# Redesigning a minibinder against a bacterial acyltransferase

The target is a bacterial acyltransferase, or possibly one domain of it: MSIFRKIIFEFNKIYYPWKIRKTAKFYRGKLYVGGKSYVTGNTILGDNVCFNGMAISGKGEVNIGDNFHSGPGCQIITSFHNYEGNAIPYDDTFIDKDVIIGDNVWLGNNVIILGGVTIGEGAIIQAGSVVCKNIPPYAIAGGHPAISFKYRDKDHYNKLKKEERFH

The starting minibinder is: DKELAKQFRVLVDYLKVNPEFRDLFFTILFSTKTDKETASDFLKLINNEEGLSDKQRRTAAKFIIRAFGSQ

The predicted pose of the binder on its target:
């Protein structure tokens, strides 16, 4: 890495958290931004949120809980054109849908979350997945559409949570 | 450009350690002003900042003039 690109990288790690804090509706605490990320004015962030490359768009509310981590290339899309209106392929109206993400959720690289879903606490979403439906707490889910295929050991998870062992 | 990188490094290092300067700097950077007005605001900010040494101040000013003042 050239010395100039290293300096730009360091600059971006100062700039993007500043921009997100200025833009978000609310943030509770620590924010780490490891890659180019942006949110909306309808975004609510918990404590210890880590975006390694997250793009949030649209007019829906996005509520992200504590200890959230995303890999690079993730998106949350909360607005889409109305295909059931007065024109093809869609009219000039929009449908906005909220997203709720619980505490301690981990998104792999290149995950897309569509509006109208709730992702339960402690869920893990495999890289490359598209989340179109709700994901239960503690679920490990993947695919397009993302489907739960495994669960965390709930007793182990709750022990770590009670002891506040958060990364 | 090695000299430009050294000039920019001074600003980046200071942005890391001074939250109030950081906020003012980014506010100026993303204003809707012309490049000339933006450069003027940056130079005022740098000149008024007590946490910078005279050498740091001169080096940061060179970056601002080069990046914004000739456009």
């Amino acid at each position: 890495m050239s010395i100039f690109r290293k300096i730009i990288f360091e600059f971006n790690k100062i700039y993007y958290p500043w921009k997100i804090r200025k833009t978000a509706k609310f943030y509770r605490g620590k924010l780490y931004v490891g890659g180019k990320s942006y949110v909306t004015g309808n975004t609510i962030l918990g404590d210890n949120v880590c975006f390694n490359g997250m793009a949030i768009s649209g007019k829906g509310e996005v509520n992200i809980g504590d200890n959230f981590h995303s890999g690079p290339g993730c998106q949350i899309i909360t607005s889409f054109h109305n295909y059931e209106g007065n024109a093809i392929p869609y009219d000039d109206t929009f449908i906005d849908k909220d997203v709720i993400i619980g505490d301690n959720v981990w998104l792999g690289n290149n995950v897309i979350i569509l509006g109208g879903v709730t992702i339960g606490e402690g869920a893990i979403i495999q890289a490359g997945s598209v989340v179109c439906k709700n994901i239960p707490p503690y679920a490990i889910a993947g695919g397009h559409p993302a489907i739960s295929f495994k669960y965390r050991d709930k007793d182990h998870y709750n022990k770590l949570k009670k002891e506040e062992r958060f990364h | 450009d090695k000299e430009l990188a050294k000039q920019f490094r001074v600003l980046v290092d200071y942005l890391k350690v001074n939250p109030e300067f950081r906020d003012l700097f980014f506010t100026i950077l993303f204003s809707t002003k012309t490049d000339k007005e933006t450069a003027s605001d940056f130079l005022k900010l740098i000149n008024n900042e007590e946490g910078l040494s005279d050498k740091q101040r001169r080096t940061a000013a060179k970056f601002i003039i080069r990046a914004f003042g000739s456009q």

All structures and binding effects described here are computed predictions, and none has been measured.

## L15A and R22K

What happens when the binder takes L15A in helix 1 and R22K in helix 2? The pair is predicted to be deleterious, so the starting design remains the baseline. There, Leu15 rests against the target's Phe11 and Arg22 against its Ile14. The mutant cannot be placed reliably, perhaps because the shorter side chains cover these hydrophobic residues less well.

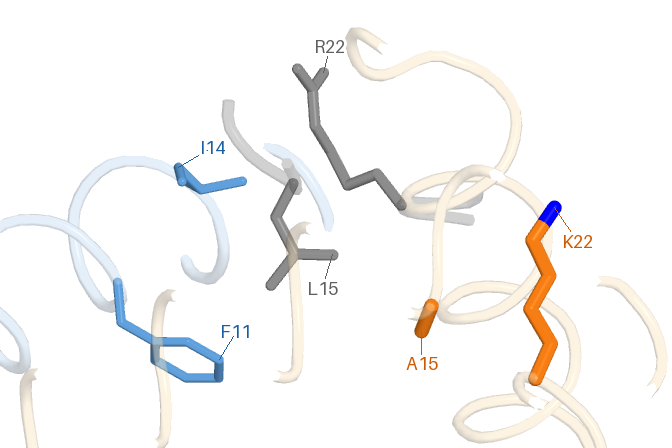
L15A and R22K laid onto the baseline pose, with old side chains in gray, new ones in orange and target residues Phe11 and Ile14 in blue. Here and below, any dashes link polar atoms that lie close in one sampled model; some don't hold up in repeat predictions, and the text doesn't count them.

## R9K and F25A

How does the binder respond to R9K in helix 1 and F25A in helix 2? The predicted effect is deleterious, with no dependable bound structure. Baseline Arg9 lies against the target's Ile7 and forms a salt bridge with its Glu10, while Phe25 only grazes target Phe11. Lysine keeps the charge but lacks arginine's broad hydrogen-bonding tip, and losing the Phe25 ring might loosen the binder's own fold.

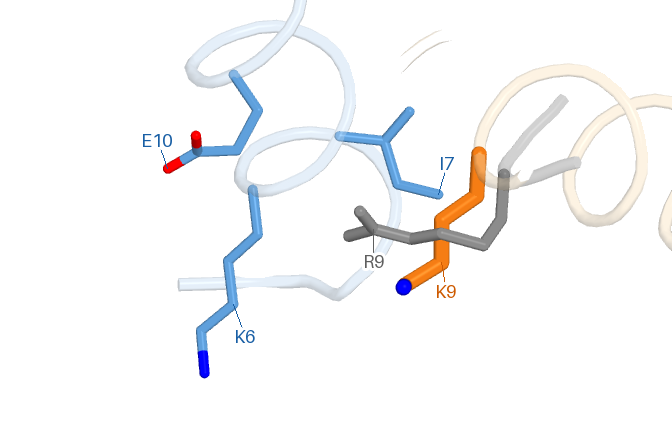
R9K beside target residues Lys6, Ile7 and Glu10.

## V12M and D23I

What about V12M in helix 1 with D23I in helix 2? This mutant is predicted to be deleterious, and its position on the target is uncertain. Val12 normally nestles among the target's Ile7, Glu10 and Phe11, where a longer methionine may not fit. Asp23 hydrogen-bonds to target Trp18, which an isoleucine side chain cannot do.

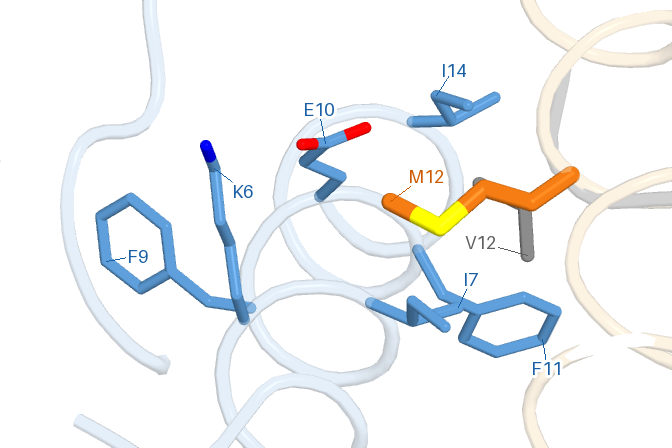
V12M overlaid on the baseline pose, near target residues including Ile7, Glu10, Phe11 and Ile14.

## F30D and K44E

What comes of F30D in helix 2 and K44E in helix 3? Together they are predicted to be strongly beneficial, and both enter the baseline.

Phe30 simply leans on the target's Tyr15. Asp30 instead hydrogen-bonds to that tyrosine, sits against target Trp18 and Lys19, and forms a salt bridge with the lysine. Next door, binder Leu29 gains contact with the target's Phe11 and Tyr15. A small acid plausibly suits this spot because it can partner both a hydroxyl and a positive charge. Binder position 44 has no lasting target contact before or after, so F30D offers the more visible explanation, although neither substitution is tested alone.

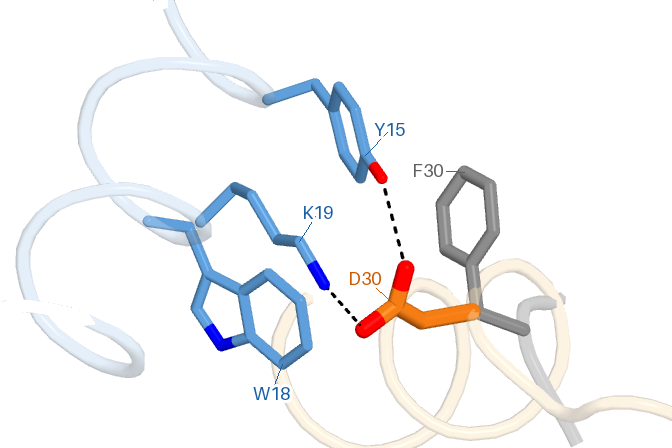
F30D with the target's Tyr15, Trp18 and Lys19.

## F8H and R66F

How do F8H in helix 1 and R66F in helix 4 compare with this new baseline? They are predicted to be strongly deleterious. Phe8 spans a hydrophobic patch made of the target's Phe4, Ile7, Ile8 and Phe11. The smaller, more polar His8 touches target Ile7 and Glu10 and hydrogen-bonds to the Ile7 backbone. Binder Ala5 loses target Phe4, while Arg9 and Val12 lose target Ile7. New contacts, including one from Phe66 to target Phe4, apparently do not compensate.

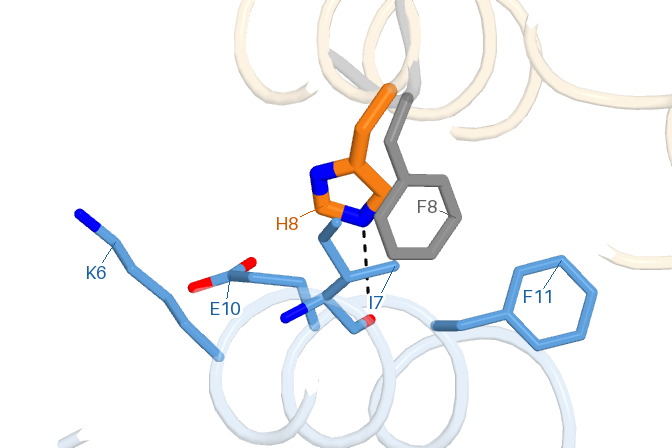
F8H near target Lys6, Ile7, Glu10 and Phe11, with the old binder laid onto the new pose.

## F8H and A67L

And if F8H comes with A67L in helix 4? The prediction is again strongly deleterious. Binder position 67 makes no stable target contact in either form. His8 touches target Ile7 and hydrogen-bonds to Glu10, leaving the rest of the hydrophobic patch, and binder Ala5, Arg9 and Val12 lose the same contacts as before. A new salt bridge from Asp23 to target Lys22 does not rescue the mutant.

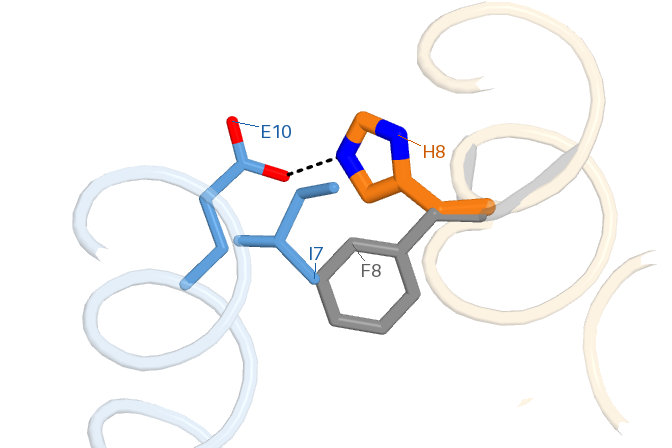
F8H beside target Ile7 and Glu10, with the old binder superimposed on the new pose.

## F8H and R9Q

What do the neighboring substitutions F8H and R9Q do? They are predicted to be strongly deleterious, and the binder shifts on the target. His8 meets target Ile7 and Phe11 and hydrogen-bonds to the Ile7 backbone, while Gln9 has no steady partner, so Arg9's salt bridge is gone. Similar outcomes with different companions suggest that histidine is a poor stand-in for Phe8.

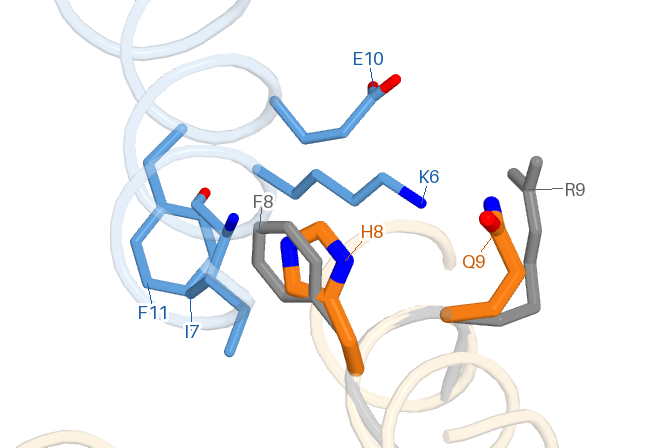
F8H and R9Q near target Lys6, Ile7, Glu10 and Phe11, with the old binder fitted onto the new pose.

## F8W and F26R

Where do F8W in helix 1 and F26R in helix 2 lead? The result is predicted to be strongly deleterious, with no trustworthy placement. Phe26 is surrounded by the target's Phe11, Ile14, Tyr15 and Trp18, so arginine would bring a charge onto a largely nonpolar surface. Tryptophan keeps binder position 8 aromatic but may be too bulky.

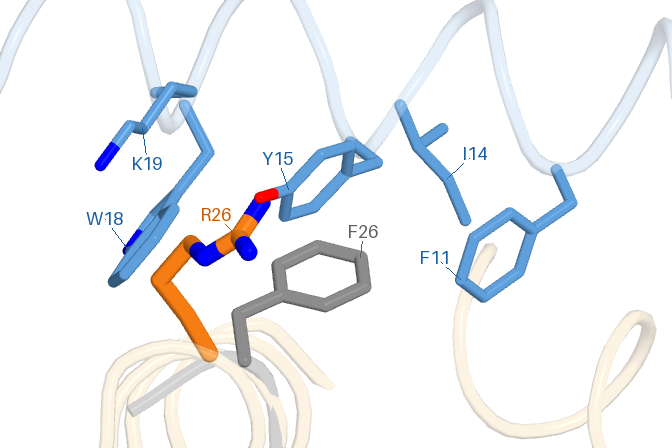
F26R laid onto the baseline pose among target Phe11, Ile14, Tyr15, Trp18 and Lys19.

## L4M and A5E

What is the effect of L4M and A5E, early in helix 1? It is predicted to be deleterious. Leu4 lies against the target's Phe4, whereas Met4 only brushes it. Glu5 keeps alanine's contact with that ring and also reaches target Ile3. Looser packing or a charge beside hydrophobic residues could account for the decline.

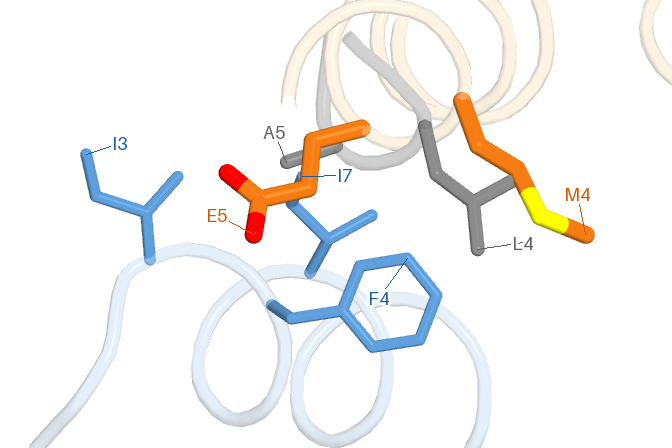
L4M and A5E with target residues Ile3, Phe4 and Ile7.

## L15W and F63S

How does L15W in helix 1 fare alongside F63S in helix 4? This combination is predicted to be strongly deleterious and yields no reliable complex. Tryptophan may crowd the spot where Leu15 meets target Phe11. Phe63 has only a glancing contact with target Phe4, but replacing it with a small polar serine could weaken the binder's internal packing.

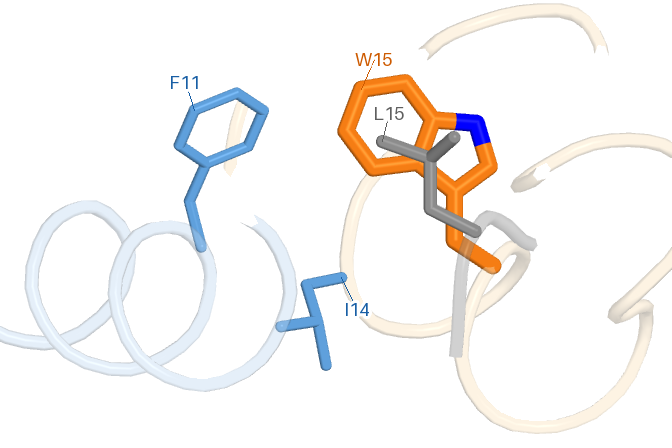
L15W overlaid on the baseline pose beside target Phe11 and Ile14.

## L15D and L29H

What follows from L15D in helix 1 and L29H in helix 2? A strongly deleterious effect is predicted, and the binding geometry is unresolved. Both leucines touch the target's Phe11, and Leu29 also meets its Tyr15. Charged or polar replacements probably suit these rings poorly, since burying such groups means stripping away their water.

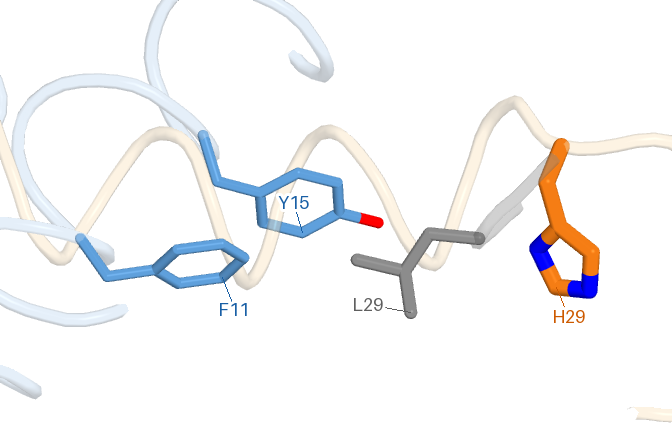
L29H laid onto the baseline pose next to target Phe11 and Tyr15.

## F26W and F63V

What if helix 2 takes F26W and helix 4 takes F63V? The mutant is predicted to be strongly deleterious and cannot be positioned with confidence. Both substitutions remain hydrophobic, which points toward shape. Tryptophan may overfill the space among target Phe11, Ile14, Tyr15 and Trp18, while Val63 may leave a gap within the binder.

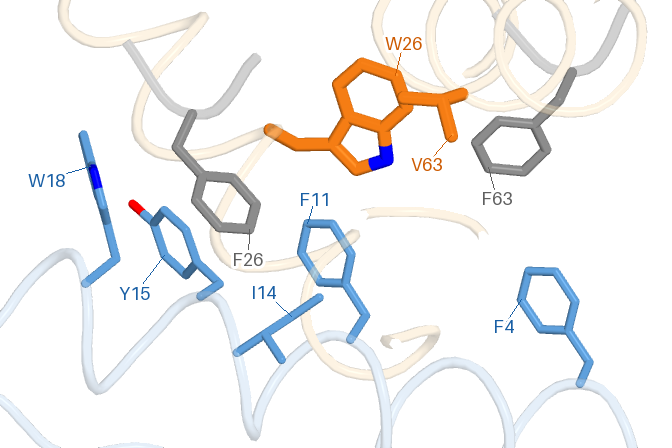
F26W and F63V on the baseline pose, with target Phe4, Phe11, Ile14, Tyr15 and Trp18.

## V12A and D30K

How do V12A in helix 1 and D30K in helix 2 play out? They are predicted to be strongly deleterious, leaving no convincing bound arrangement. Lys30 would replace the salt bridge to target Lys19 with a pairing of positive charges. Alanine would also fill less of the space Val12 occupies against target Ile7 and Phe11. Either change could be responsible.

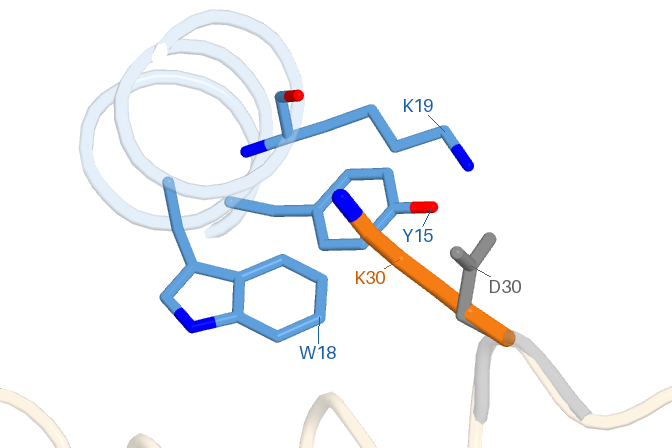
D30K superimposed on the baseline pose near target Tyr15, Trp18 and Lys19.

## N48K and S70N

What happens with N48K in helix 3 and S70N in the terminal loop? The pair is predicted to be beneficial and joins F30D and K44E in the baseline. Neither position steadily touches the target before or after, so the contacts do not explain the gain.

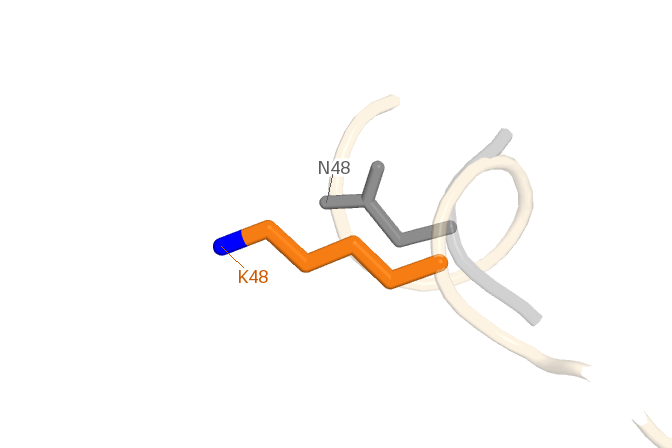
N48K, with no target residue close enough to be drawn.

## T59N and A60F

How does the updated baseline respond to T59N and A60F in helix 4? These substitutions are predicted to be deleterious and are not kept. Neither site engages the target in either design. An effect on the binder's fold is possible, as asparagine tends to be a poor helix former, but the interface offers no explanation.

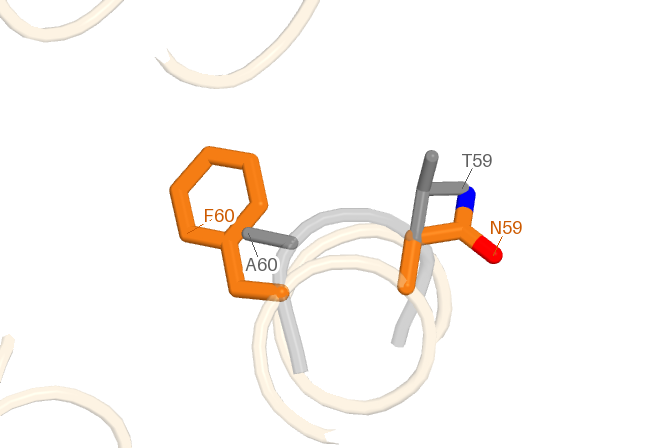
T59N and A60F, with no target residue near enough to show.

## D1S and R9Q

What do D1S at the binder's N-terminus and R9Q in helix 1 bring? Their effect is predicted to be deleterious. Position 1 has no persistent target contact either way. Gln9 still lies against target Ile7, but its link to target Glu10 is now a hydrogen bond instead of a salt bridge. The lost charge attraction is a plausible cost.

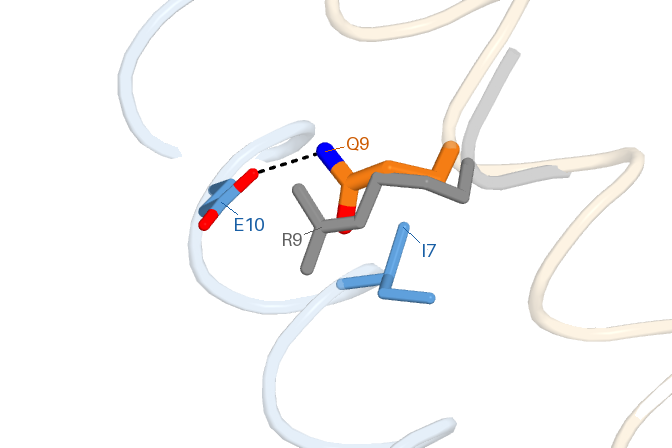
R9Q beside the target's Ile7 and Glu10.

## R9Q and R66F

And when R9Q is paired with R66F? This too is predicted to be deleterious. Gln9 again touches target Ile7 and hydrogen-bonds to Glu10, while Phe66 finds no steady target partner. Each substitution appears earlier with F8H in a strongly deleterious mutant, so the milder loss here further implicates the histidine, although the baselines differ.

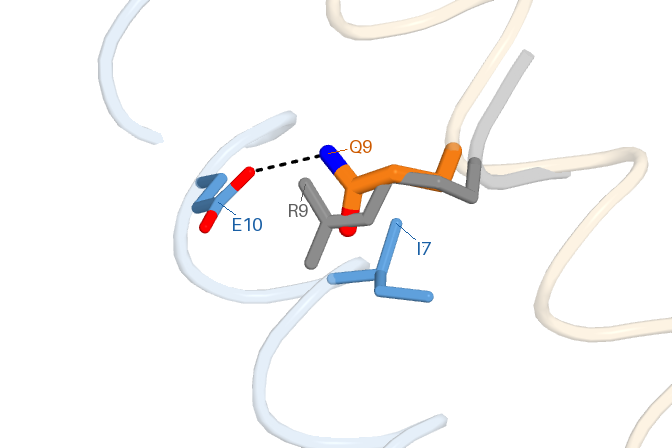
R9Q with target residues Ile7 and Glu10.

## F8I and F26Y

How do F8I in helix 1 and F26Y in helix 2 turn out? The prediction is strongly deleterious, with no dependable binding mode. Branched isoleucine may not cover the broad patch beneath Phe8. Tyr26 keeps its ring but adds a hydroxyl that needs room and a partner among the target's Phe11, Ile14, Tyr15 and Trp18.

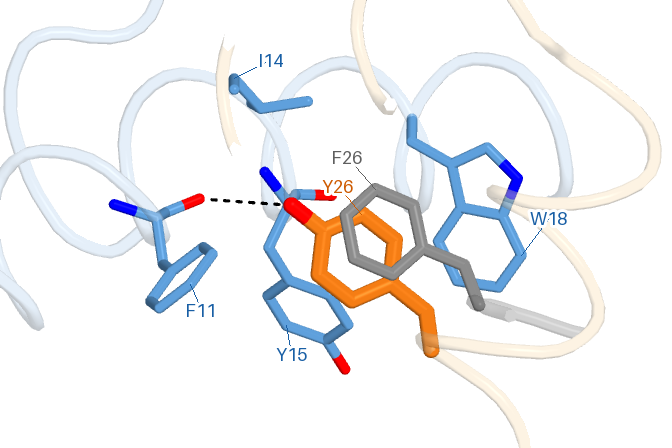
F26Y among target residues Phe11, Ile14, Tyr15 and Trp18.

## F8M and D23W

What results from F8M in helix 1 and D23W in helix 2? The pair is predicted to be strongly deleterious, and the mutant has no reliable placement. Methionine is hydrophobic but lacks phenylalanine's rigid, flat face. Tryptophan removes the acid with which Asp23 hydrogen-bonds to target Trp18 and, in this baseline, forms a salt bridge with target Lys22.

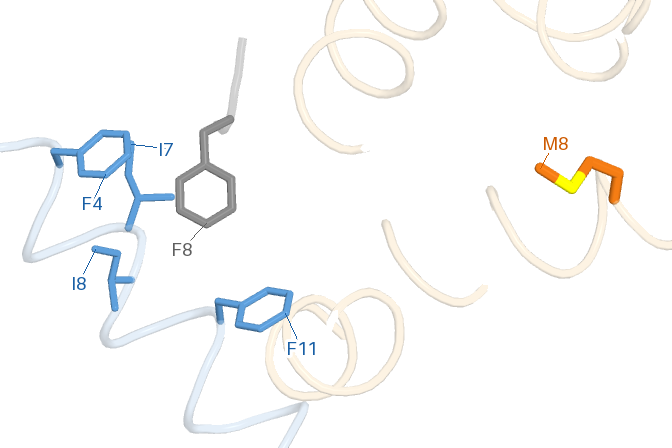
F8M laid onto the baseline pose beside target Phe4, Ile7, Ile8 and Phe11.

## The resulting design

The best design carries F30D, K44E, N48K and S70N. Together these are predicted to be strongly beneficial relative to the start, and the interface is modelled with confidence.

Its sequence is: DKELAKQFRVLVDYLKVNPEFRDLFFTILDSTKTDKETASDFLELINKEEGLSDKQRRTAAKFIIRAFGNQ

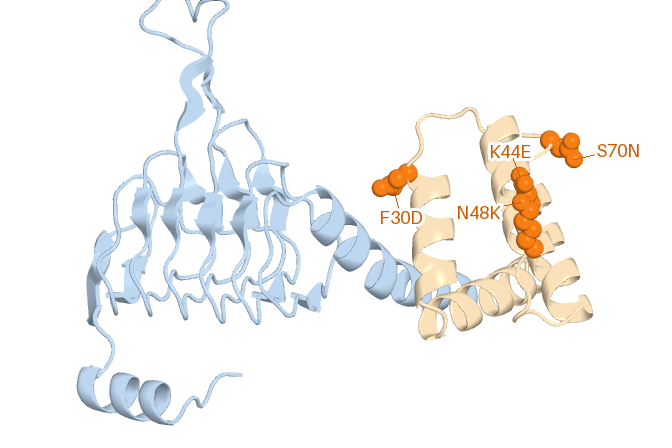
The whole final complex, with the target in pale blue, the binder in pale orange and side chains that differ from the start as orange spheres.

## What this target wants from a binder

The predictions favor covering the target's helical hydrophobic stripe, from Phe4 to Trp18, with binder helices 1 and 2. Binder Phe8 covers target Phe4, Ile7, Ile8 and Phe11, and binder Phe26 covers target Phe11, Ile14, Tyr15 and Trp18. The binder's aliphatic Leu4, Ala5, Val12, Leu15 and Leu29 fill in around these rings.

At the edges, the predictions favor complementary charges. Binder Arg9 and Lys16 pair with target Glu10. Binder Asp23 and Asp30 pair with target Lys22 and Lys19 and hydrogen-bond to target Trp18 and Tyr15, respectively.

Because substitutions always come in pairs, advice on any single position is an inference. With that caveat, the predictions argue against replacing Phe8 or Phe26 in the binder, even with another aromatic residue, and against resizing their aliphatic neighbors or making them polar. They also disfavor giving up arginine at position 9 or the acids at 23 and 30. Substitutions outside the interface can move predicted binding in either direction, so they should not be assumed neutral.